Biochemist: The target is a TF-B3 domain-containing protein from Brassicaceae, possibly just one domain of it: MERKNNKTSKASSKRKNNEIFNPVSQWNIIITLTASDTDSSNTITIPKELVEAKIFPLWGSKRCKGLLKPDSFEMVHLYEHHSKVTRGVAMKKDEHGNFKLCGLPSVLGGRPFKTGDVIGFWWDTHWGRLNFELLVIA

The starting design is a 65-residue minibinder: SRIMRRLNKLLDQGGSSKAAKEARRRIAEELMEEAERLEAAGTRRERRMYRKAKRNIRFARSMLD

Predicted structure:
């Protein structure tokens, strides 16, 4: 007697283009944390392609040029969605041309960040701040 | 400027201990005091530069907590 095993169910979902206007869908910079992001460095690295695509078009050219100068950094308001707190962080180019955020807490809501956590960012031009939240717990 | 280079270096320092946070706060206060002294003694161009440095240091204080 033979039985066929169930095929793995397929999640067939296509995101609508119009979701980019939905505030929930605005998390357009998504980072899975690595070990280097979760050690005692207080820094998270964002790939340059995401910063160039999702932040720079919403900044003025002077701010972008300032960030790109050697030995320069840009102070950025960060809005933590979990705590509803706005704080200052620094964005600077790293040695590989990516961008790191310095001064993020290593703890969010009493929980230390862990390798594999997924965090999100989006730039809010209305409030002039970078939105930040832990999207997926590892 | 030397102040901005020191602030840049400070931004890379980590650690969540009370001692680490207090050390960073103290350095930021030293930078602010230095920027204030140099602004007071500076030419017009230098005063603009040190006012910008002071804005950056004030902005960074919440980050250093």
């Amino acid at each position: 007697m033979e039985r066929k095993n169930n095929k793995t169910s397929k999640a067939s979902s296509k995101r609508k283009n119009n979701e980019i206007f939905n505030p929930v869908s605005q998390w357009n910079i998504i980072i899975t944390l690595t070990a280097s992001d979760t050690d005692s460095s207080n820094t998270i690295t964002i790939p340059k392609e995401l910063v160039e695509a999702k932040i720079f078009p919403l900044w003025g050219s002077k701010r972008c040029k300032g960030l790109l100068k050697p030995d320069s950094f840009e102070m950025v308001h960060l809005y933590e969605h979990h705590s509803k707190v706005t704080r200052g962080v620094a964005m600077k180019k790293d040695e590989h041309g990516n961008f790191k955020l310095c001064g993020l807490p290593s703890v969010l809501g009493g929980r230390p960040f862990k390798t594999g956590d997924v965090i999100g960012f989006w730039w809010d031009t209305h409030w002039g701040r970078l939105n930040f939240e832990l999207l997926v717990i590892a | 400027s030397r102040i901005m280079r020191r602030l840049n270096k400070l931004l890379d320092q980590g650690g969540s201990s009370k001692a680490a946070k207090e050390a960073r706060r103290r350095i930021a206060e030293e930078l602010m005091e230095e920027a204030e002294r140099l602004e007071a003694a500076g030419t017009r161009r230098e005063r603009r530069m040190y006012r910008k440095a002071k804005r950056n240091i004030r902005f960074a204080r919440s980050m250093l907590d």

Where do they meet?

Structural biologist: Mainly on the target's strands and neighbouring loops. In the binder's first helix, Met4, Leu7, Asn8 and Leu11 gather around target Phe73, while Asp12 faces target Lys92 and Lys100. From the third helix, Phe59 and Met63 rest on the strands. All structures and outcomes here are predicted by a model, not measured in an assay.

Biochemist: Does p.Asn8Phe improve complementarity with the target?

Structural biologist: No, predicted binding worsens. Binder Asn8 hydrogen-bonds to target Lys92 and the backbone of Asp71, and the mutant has no reliable placement. A bulky ring probably cannot stand in for that polar amide.

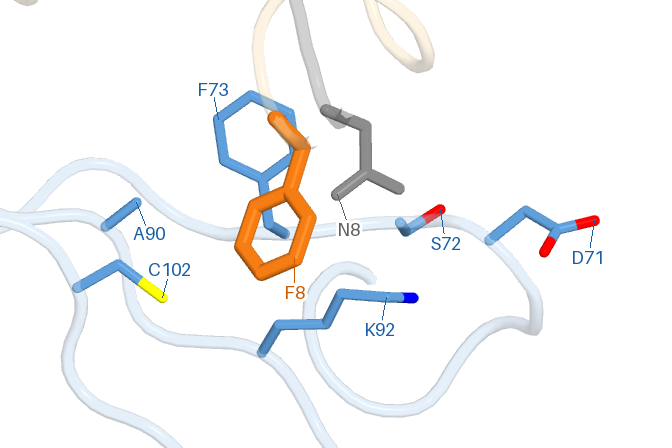
The p.Asn8Phe replacement near target Asp71, Phe73 and Lys92, with the old side chain gray, the new one orange and target residues blue. Dashes in these pictures mark polar contacts in a single prediction; a bond that most other predictions lack is treated as absent in the text.

Biochemist: Should p.Asp12Asn count as a downgrade from the parent?

Structural biologist: Yes, a predicted downgrade. Binder Asp12 forms salt bridges with target Lys92 and Lys100. Asparagine is similar in shape but neutral, and the docking becomes uncertain, suggesting that the charge matters.

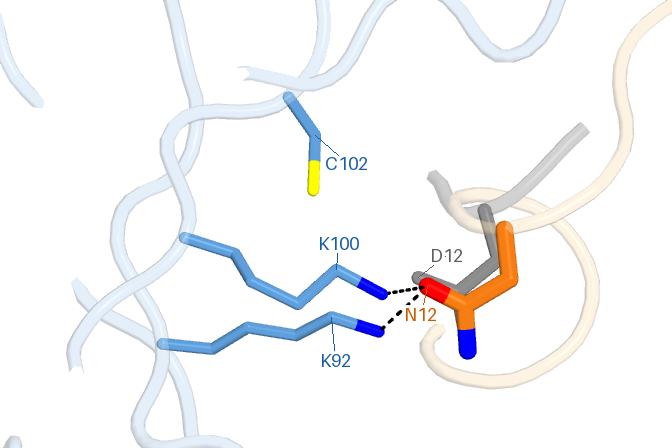
The p.Asp12Asn replacement with target Lys92 and Lys100.

Biochemist: What would you expect from p.Arg5Ala?

Structural biologist: Expect roughly unchanged binding. Binder Arg5 has no consistent partner, so little seems lost, and alanine simply rests against target Asp71. The parent stays.

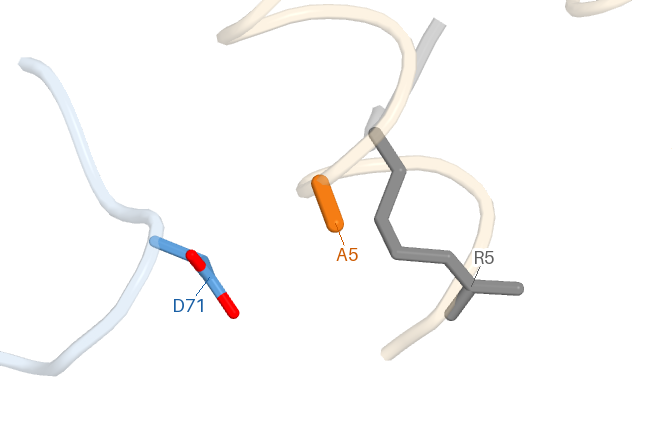
The p.Arg5Ala replacement with target Asp71.

Biochemist: Does p.Leu11Ile improve the fit?

Structural biologist: No, predicted binding is about the same, so leucine stays. Isoleucine keeps leucine's contacts with target Phe73 and Ala90 and adds Cys102, while binder Met63 leaves target Gly88. Either branched hydrophobe seems to suit this patch.

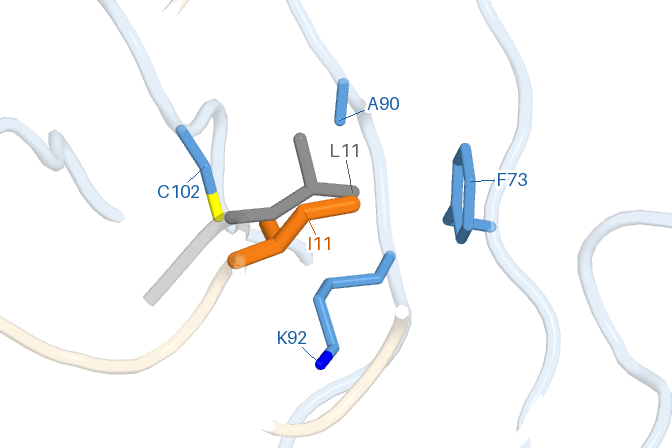
The p.Leu11Ile replacement with target Phe73, Ala90 and Cys102.

Biochemist: Is p.Leu11Ala a downgrade?

Structural biologist: Yes, the prediction is worse. The mutant cannot be placed with confidence. A methyl group is probably too small to cover target Phe73 and Ala90 as leucine does.

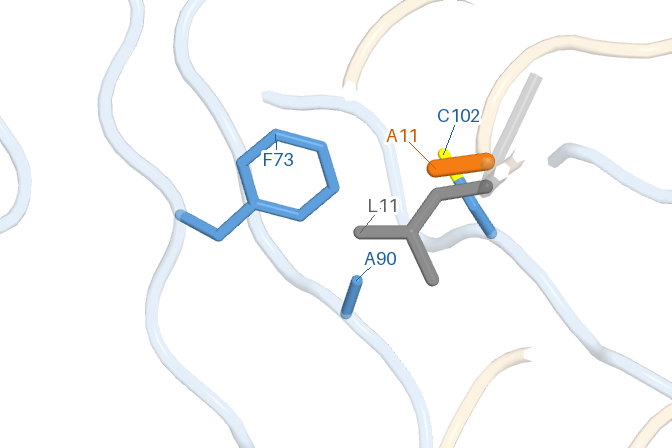
The p.Leu11Ala replacement with target Phe73, Ala90 and Cys102.

Biochemist: What should happen with p.Gly14Ala?

Structural biologist: Expect much the same binding. In the binder's loop, Gly14 grazes target Asn42, whereas alanine leans on Ser41. Binder Asn8 and Phe59 also gain packing, but without evident benefit, so glycine stays.

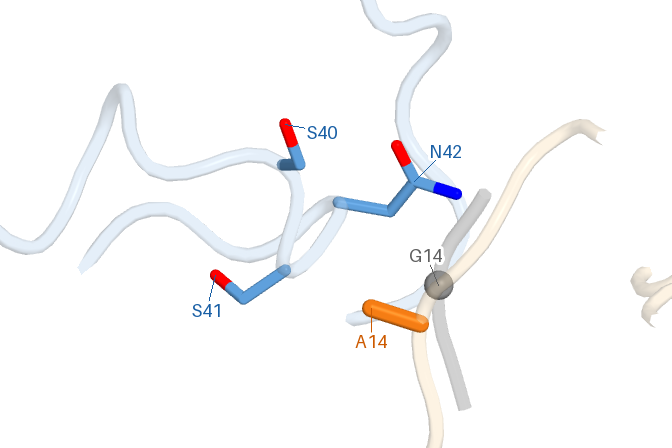
The p.Gly14Ala replacement with target Ser40, Ser41 and Asn42.

Biochemist: Does p.Asn56Lys make a better interface?

Structural biologist: Yes, predicted binding improves greatly, and this becomes the parent. Asn56, in the binder's third helix, only brushes target Met75. Lysine lies along Phe73 and Met75 and hydrogen-bonds to Ser72 and the Phe73 backbone. Its long hydrocarbon stem and polar tip seem to suit both parts of this surface. Binder Asn8 also moves its backbone partner from target Asp71 to Ser72.

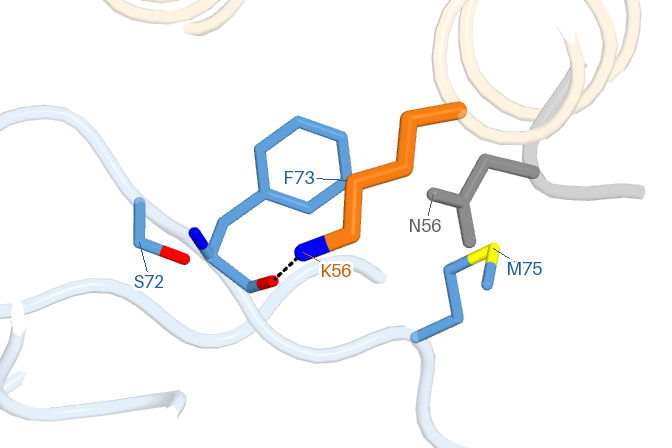
The p.Asn56Lys replacement with target Ser72, Phe73 and Met75.

Biochemist: Would p.Phe59Leu be a step down from that parent?

Structural biologist: Yes, a large one in the prediction. Binder Phe59 now spans target Phe73, Met75, Gly88, Val89 and Ala90, while leucine reaches only Met75. Binder Leu11, Gly15 and Lys56 lose contacts too, so the broad ring may help seat the whole binder.

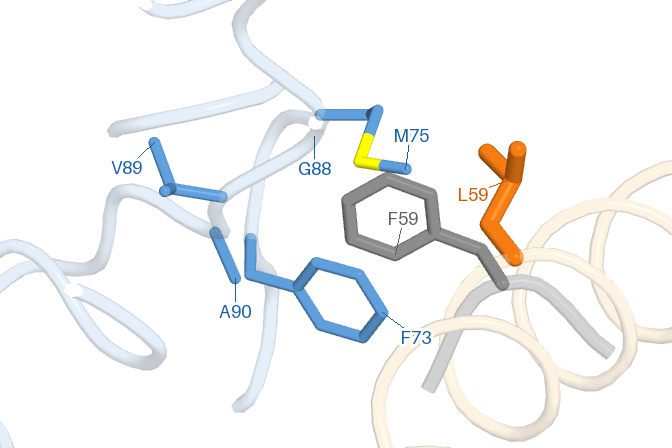
The p.Phe59Leu replacement with target Phe73, Met75, Gly88, Val89 and Ala90.

Biochemist: What do you expect of p.Leu7Pro?

Structural biologist: Expect far weaker binding. Binder Leu7 lies against target Phe73, and with proline no dependable complex emerges. Proline lacks the backbone hydrogen a helix needs, so it probably distorts the first helix as well as removing that packing.

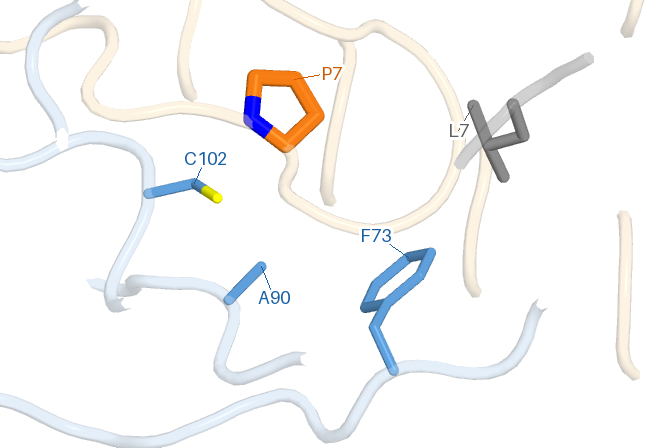
The p.Leu7Pro mutant laid onto the parent's pose, with target Phe73, Ala90 and Cys102.

Biochemist: Does p.Lys56Met improve complementarity?

Structural biologist: No, modelled binding worsens. Methionine still covers target Phe73 and Met75, but lysine's hydrogen bonds disappear, and binder Phe59 loses touch with Phe73. A greasy stem alone seems insufficient.

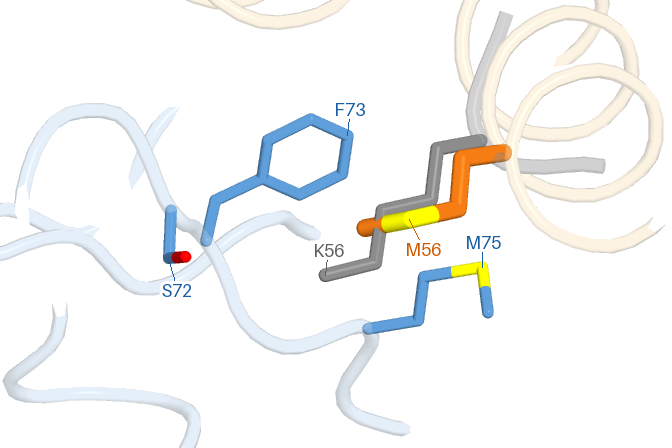
The p.Lys56Met replacement with target Ser72, Phe73 and Met75.

Biochemist: And is p.Lys56Ile a downgrade?

Structural biologist: Yes, a severe predicted downgrade, with no trustworthy docking. Isoleucine lacks the amino group and is also short and branched near the backbone, so it may lose even the packing that methionine preserves.

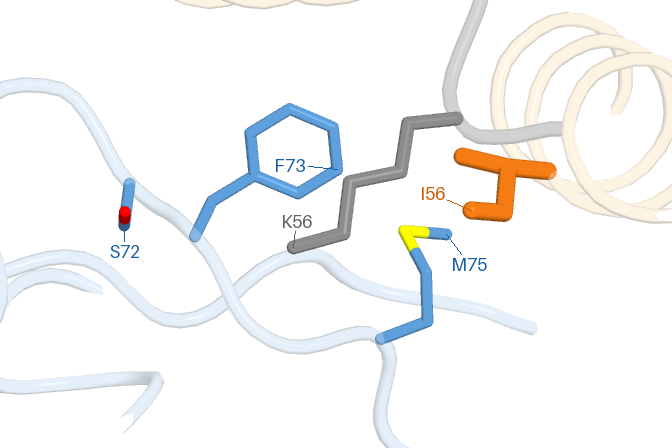
The p.Lys56Ile replacement with target Ser72, Phe73 and Met75.

Biochemist: What would p.Leu11Met/p.Lys56Glu do?

Structural biologist: Expect much weaker binding. The binder's position becomes uncertain. Glutamate cannot donate lysine's hydrogen bond to the target Phe73 backbone, and methionine may fit Phe73, Ala90 and Cys102 differently from leucine. Their effects cannot be separated here.

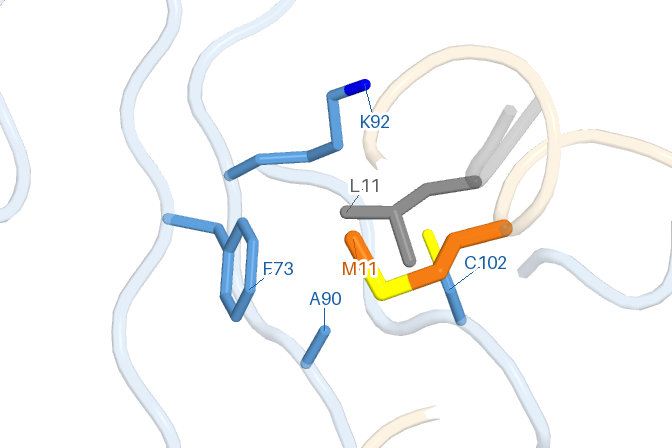
The p.Leu11Met replacement with target Phe73, Ala90 and Cys102.

Biochemist: Does p.Met63Ile fit the target better?

Structural biologist: No, computed binding is essentially unchanged, and methionine stays. Isoleucine keeps target Gly88, Val89 and Ala90 but gives up Cys102 and Gly103, so methionine's extra reach appears dispensable.

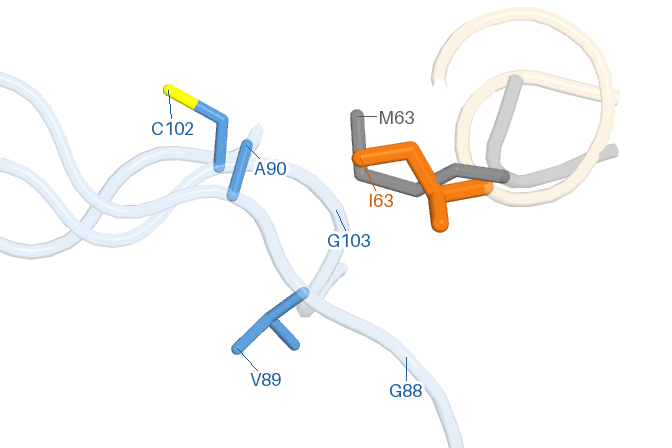
The p.Met63Ile replacement with target Gly88, Val89, Ala90, Cys102 and Gly103.

Biochemist: Should p.Asn8Asp/p.Leu11Met be considered a downgrade?

Structural biologist: Yes, a large predicted one, without a convincing complex. Aspartate cannot donate asparagine's hydrogen bond to the target Ser72 backbone, and it brings negative charge near Asp71. But methionine also replaces leucine against target Phe73, and either change could be responsible.

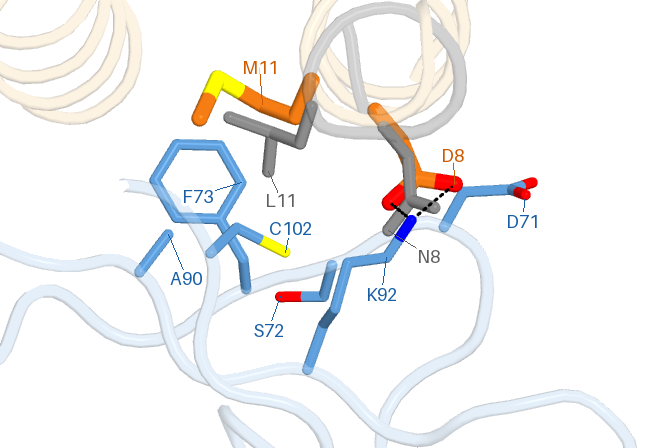
The p.Asn8Asp/p.Leu11Met replacements with target Asp71, Ser72, Phe73 and Lys92.

Biochemist: What would you anticipate for p.Phe59Asn?

Structural biologist: Expect far weaker binding. Like leucine, asparagine retains only target Met75. Binder Met63 shifts toward Met75, Met4 leaves target Phe73, and Lys56 loses its bond to target Ser72. Again, a smaller side chain seems unable to cover the strands.

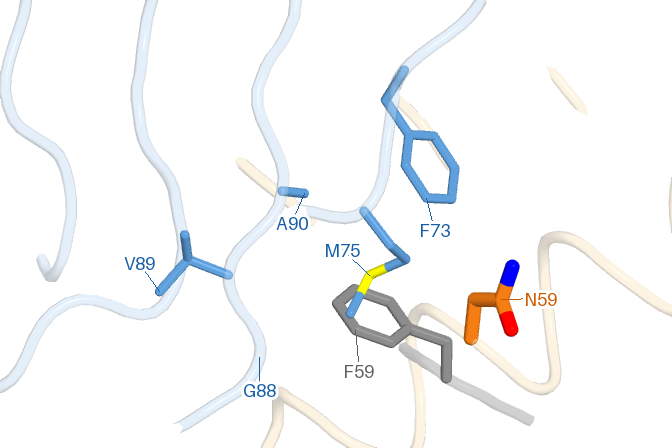
The p.Phe59Asn replacement with target Phe73, Met75, Gly88, Val89 and Ala90.

Biochemist: Does p.Arg5Ala/p.Ser16Asp improve the interface?

Structural biologist: Yes, predicted binding improves, and both replacements carry forward. Binder Arg5 has by now formed a salt bridge with target Asp71, which alanine hardly reaches. In the binder's loop, Ser16 has no regular partner, whereas aspartate hydrogen-bonds to target Ser106. That bond may help, but p.Ser16Asp never appears alone, and the neutral result for p.Arg5Ala comes from a different parent.

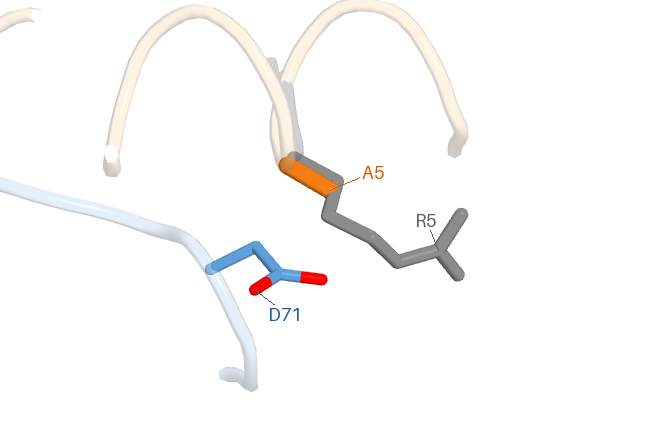
The p.Arg5Ala replacement with target Asp71.

Biochemist: Is p.Ala60Val a step backward?

Structural biologist: No, a predicted upgrade, and the new parent. Binder Ala60 makes no lasting contact, but valine reaches target Phe73, plausibly filling space beside the ring. Binder Asp16 gains a hydrogen bond to target Asn42 and Lys56 packs against Met75, although Phe59 and Met63 give up some packing.

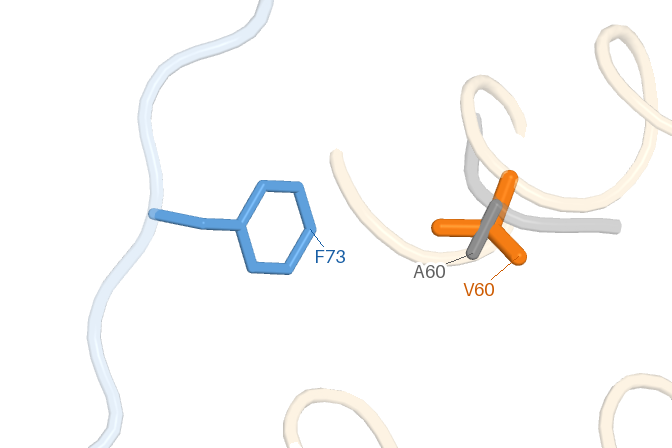
The p.Ala60Val replacement with target Phe73.

Biochemist: What would you expect with p.Ile3Val?

Structural biologist: Expect roughly unchanged binding, so isoleucine stays. Neither side chain engages the target. Binder Lys56 regains a hydrogen bond to target Ser72, with no apparent benefit.

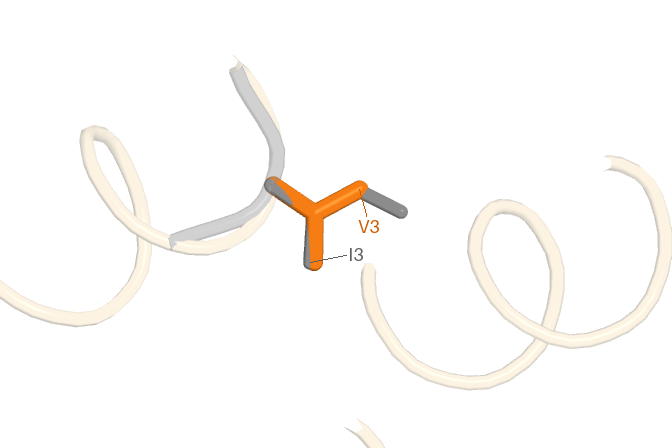
The p.Ile3Val replacement, with no target residue close enough to draw.

Biochemist: Does p.Gln13Ser improve complementarity?

Structural biologist: No, predicted binding worsens. Both side chains merely skim target Ser41, so their own contacts don't explain it. The backbone of binder Gly15 loses a hydrogen bond to target Asn42, which may reflect a shifted loop.

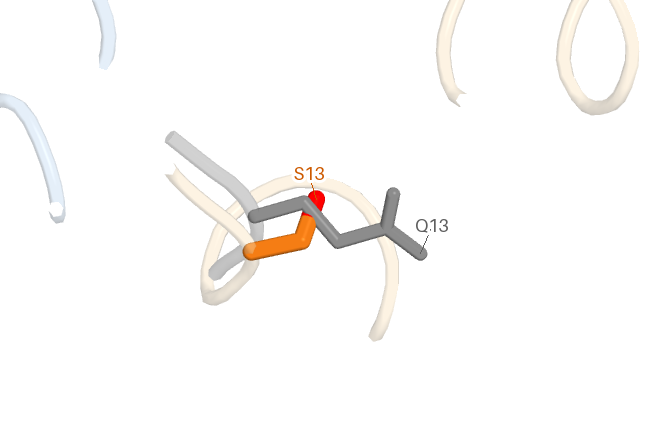
The p.Gln13Ser replacement, with no target residue close enough to draw.

Biochemist: Which design comes out best overall?

Structural biologist: The one carrying p.Arg5Ala/p.Ser16Asp/p.Asn56Lys/p.Ala60Val, with a confidently modelled interface and far better predicted binding than the start: SRIMARLNKLLDQGGDSKAAKEARRRIAEELMEEAERLEAAGTRRERRMYRKAKRKIRFVRSMLD

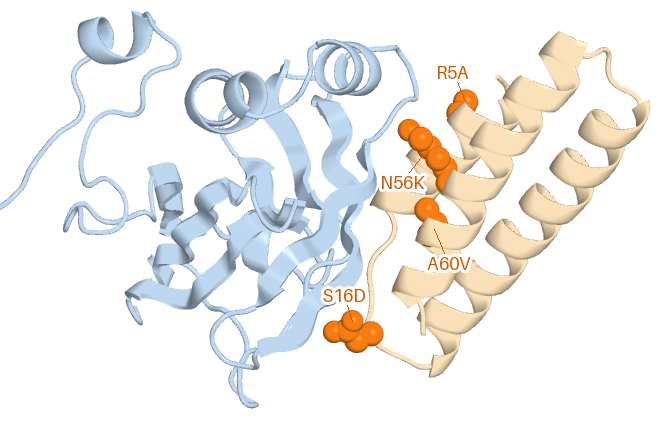
The final complex, with the target pale blue, the binder pale orange and the side chains that differ from the start as orange spheres.

Biochemist: So what does this target want from a binder?

Structural biologist: The predictions favor a hydrophobic centre with well-matched polar groups around it. Binder Met4, Leu7, Leu11 and Val60 surround target Phe73, and Phe59 covers Met75, Gly88 and Val89. Position 59 does best with its aromatic ring, position 11 takes leucine or isoleucine, and position 63 takes methionine or isoleucine.

At the rim, they favor lysine at binder position 56, reaching across target Met75 to the Phe73 backbone, Asn8 bonding to the target's Asp71 and Ser72 backbone and to Lys92, and a negative charge at position 12 facing target Lys92 and Lys100. In the binder's loop they favor keeping Gln13 and, less certainly, Asp16 beside target Asn42 and Ser106.

They disfavor shrinking binder positions 11 or 59, neutralizing Asp12, putting purely hydrophobic side chains at 8 or 56, and placing proline within the first helix.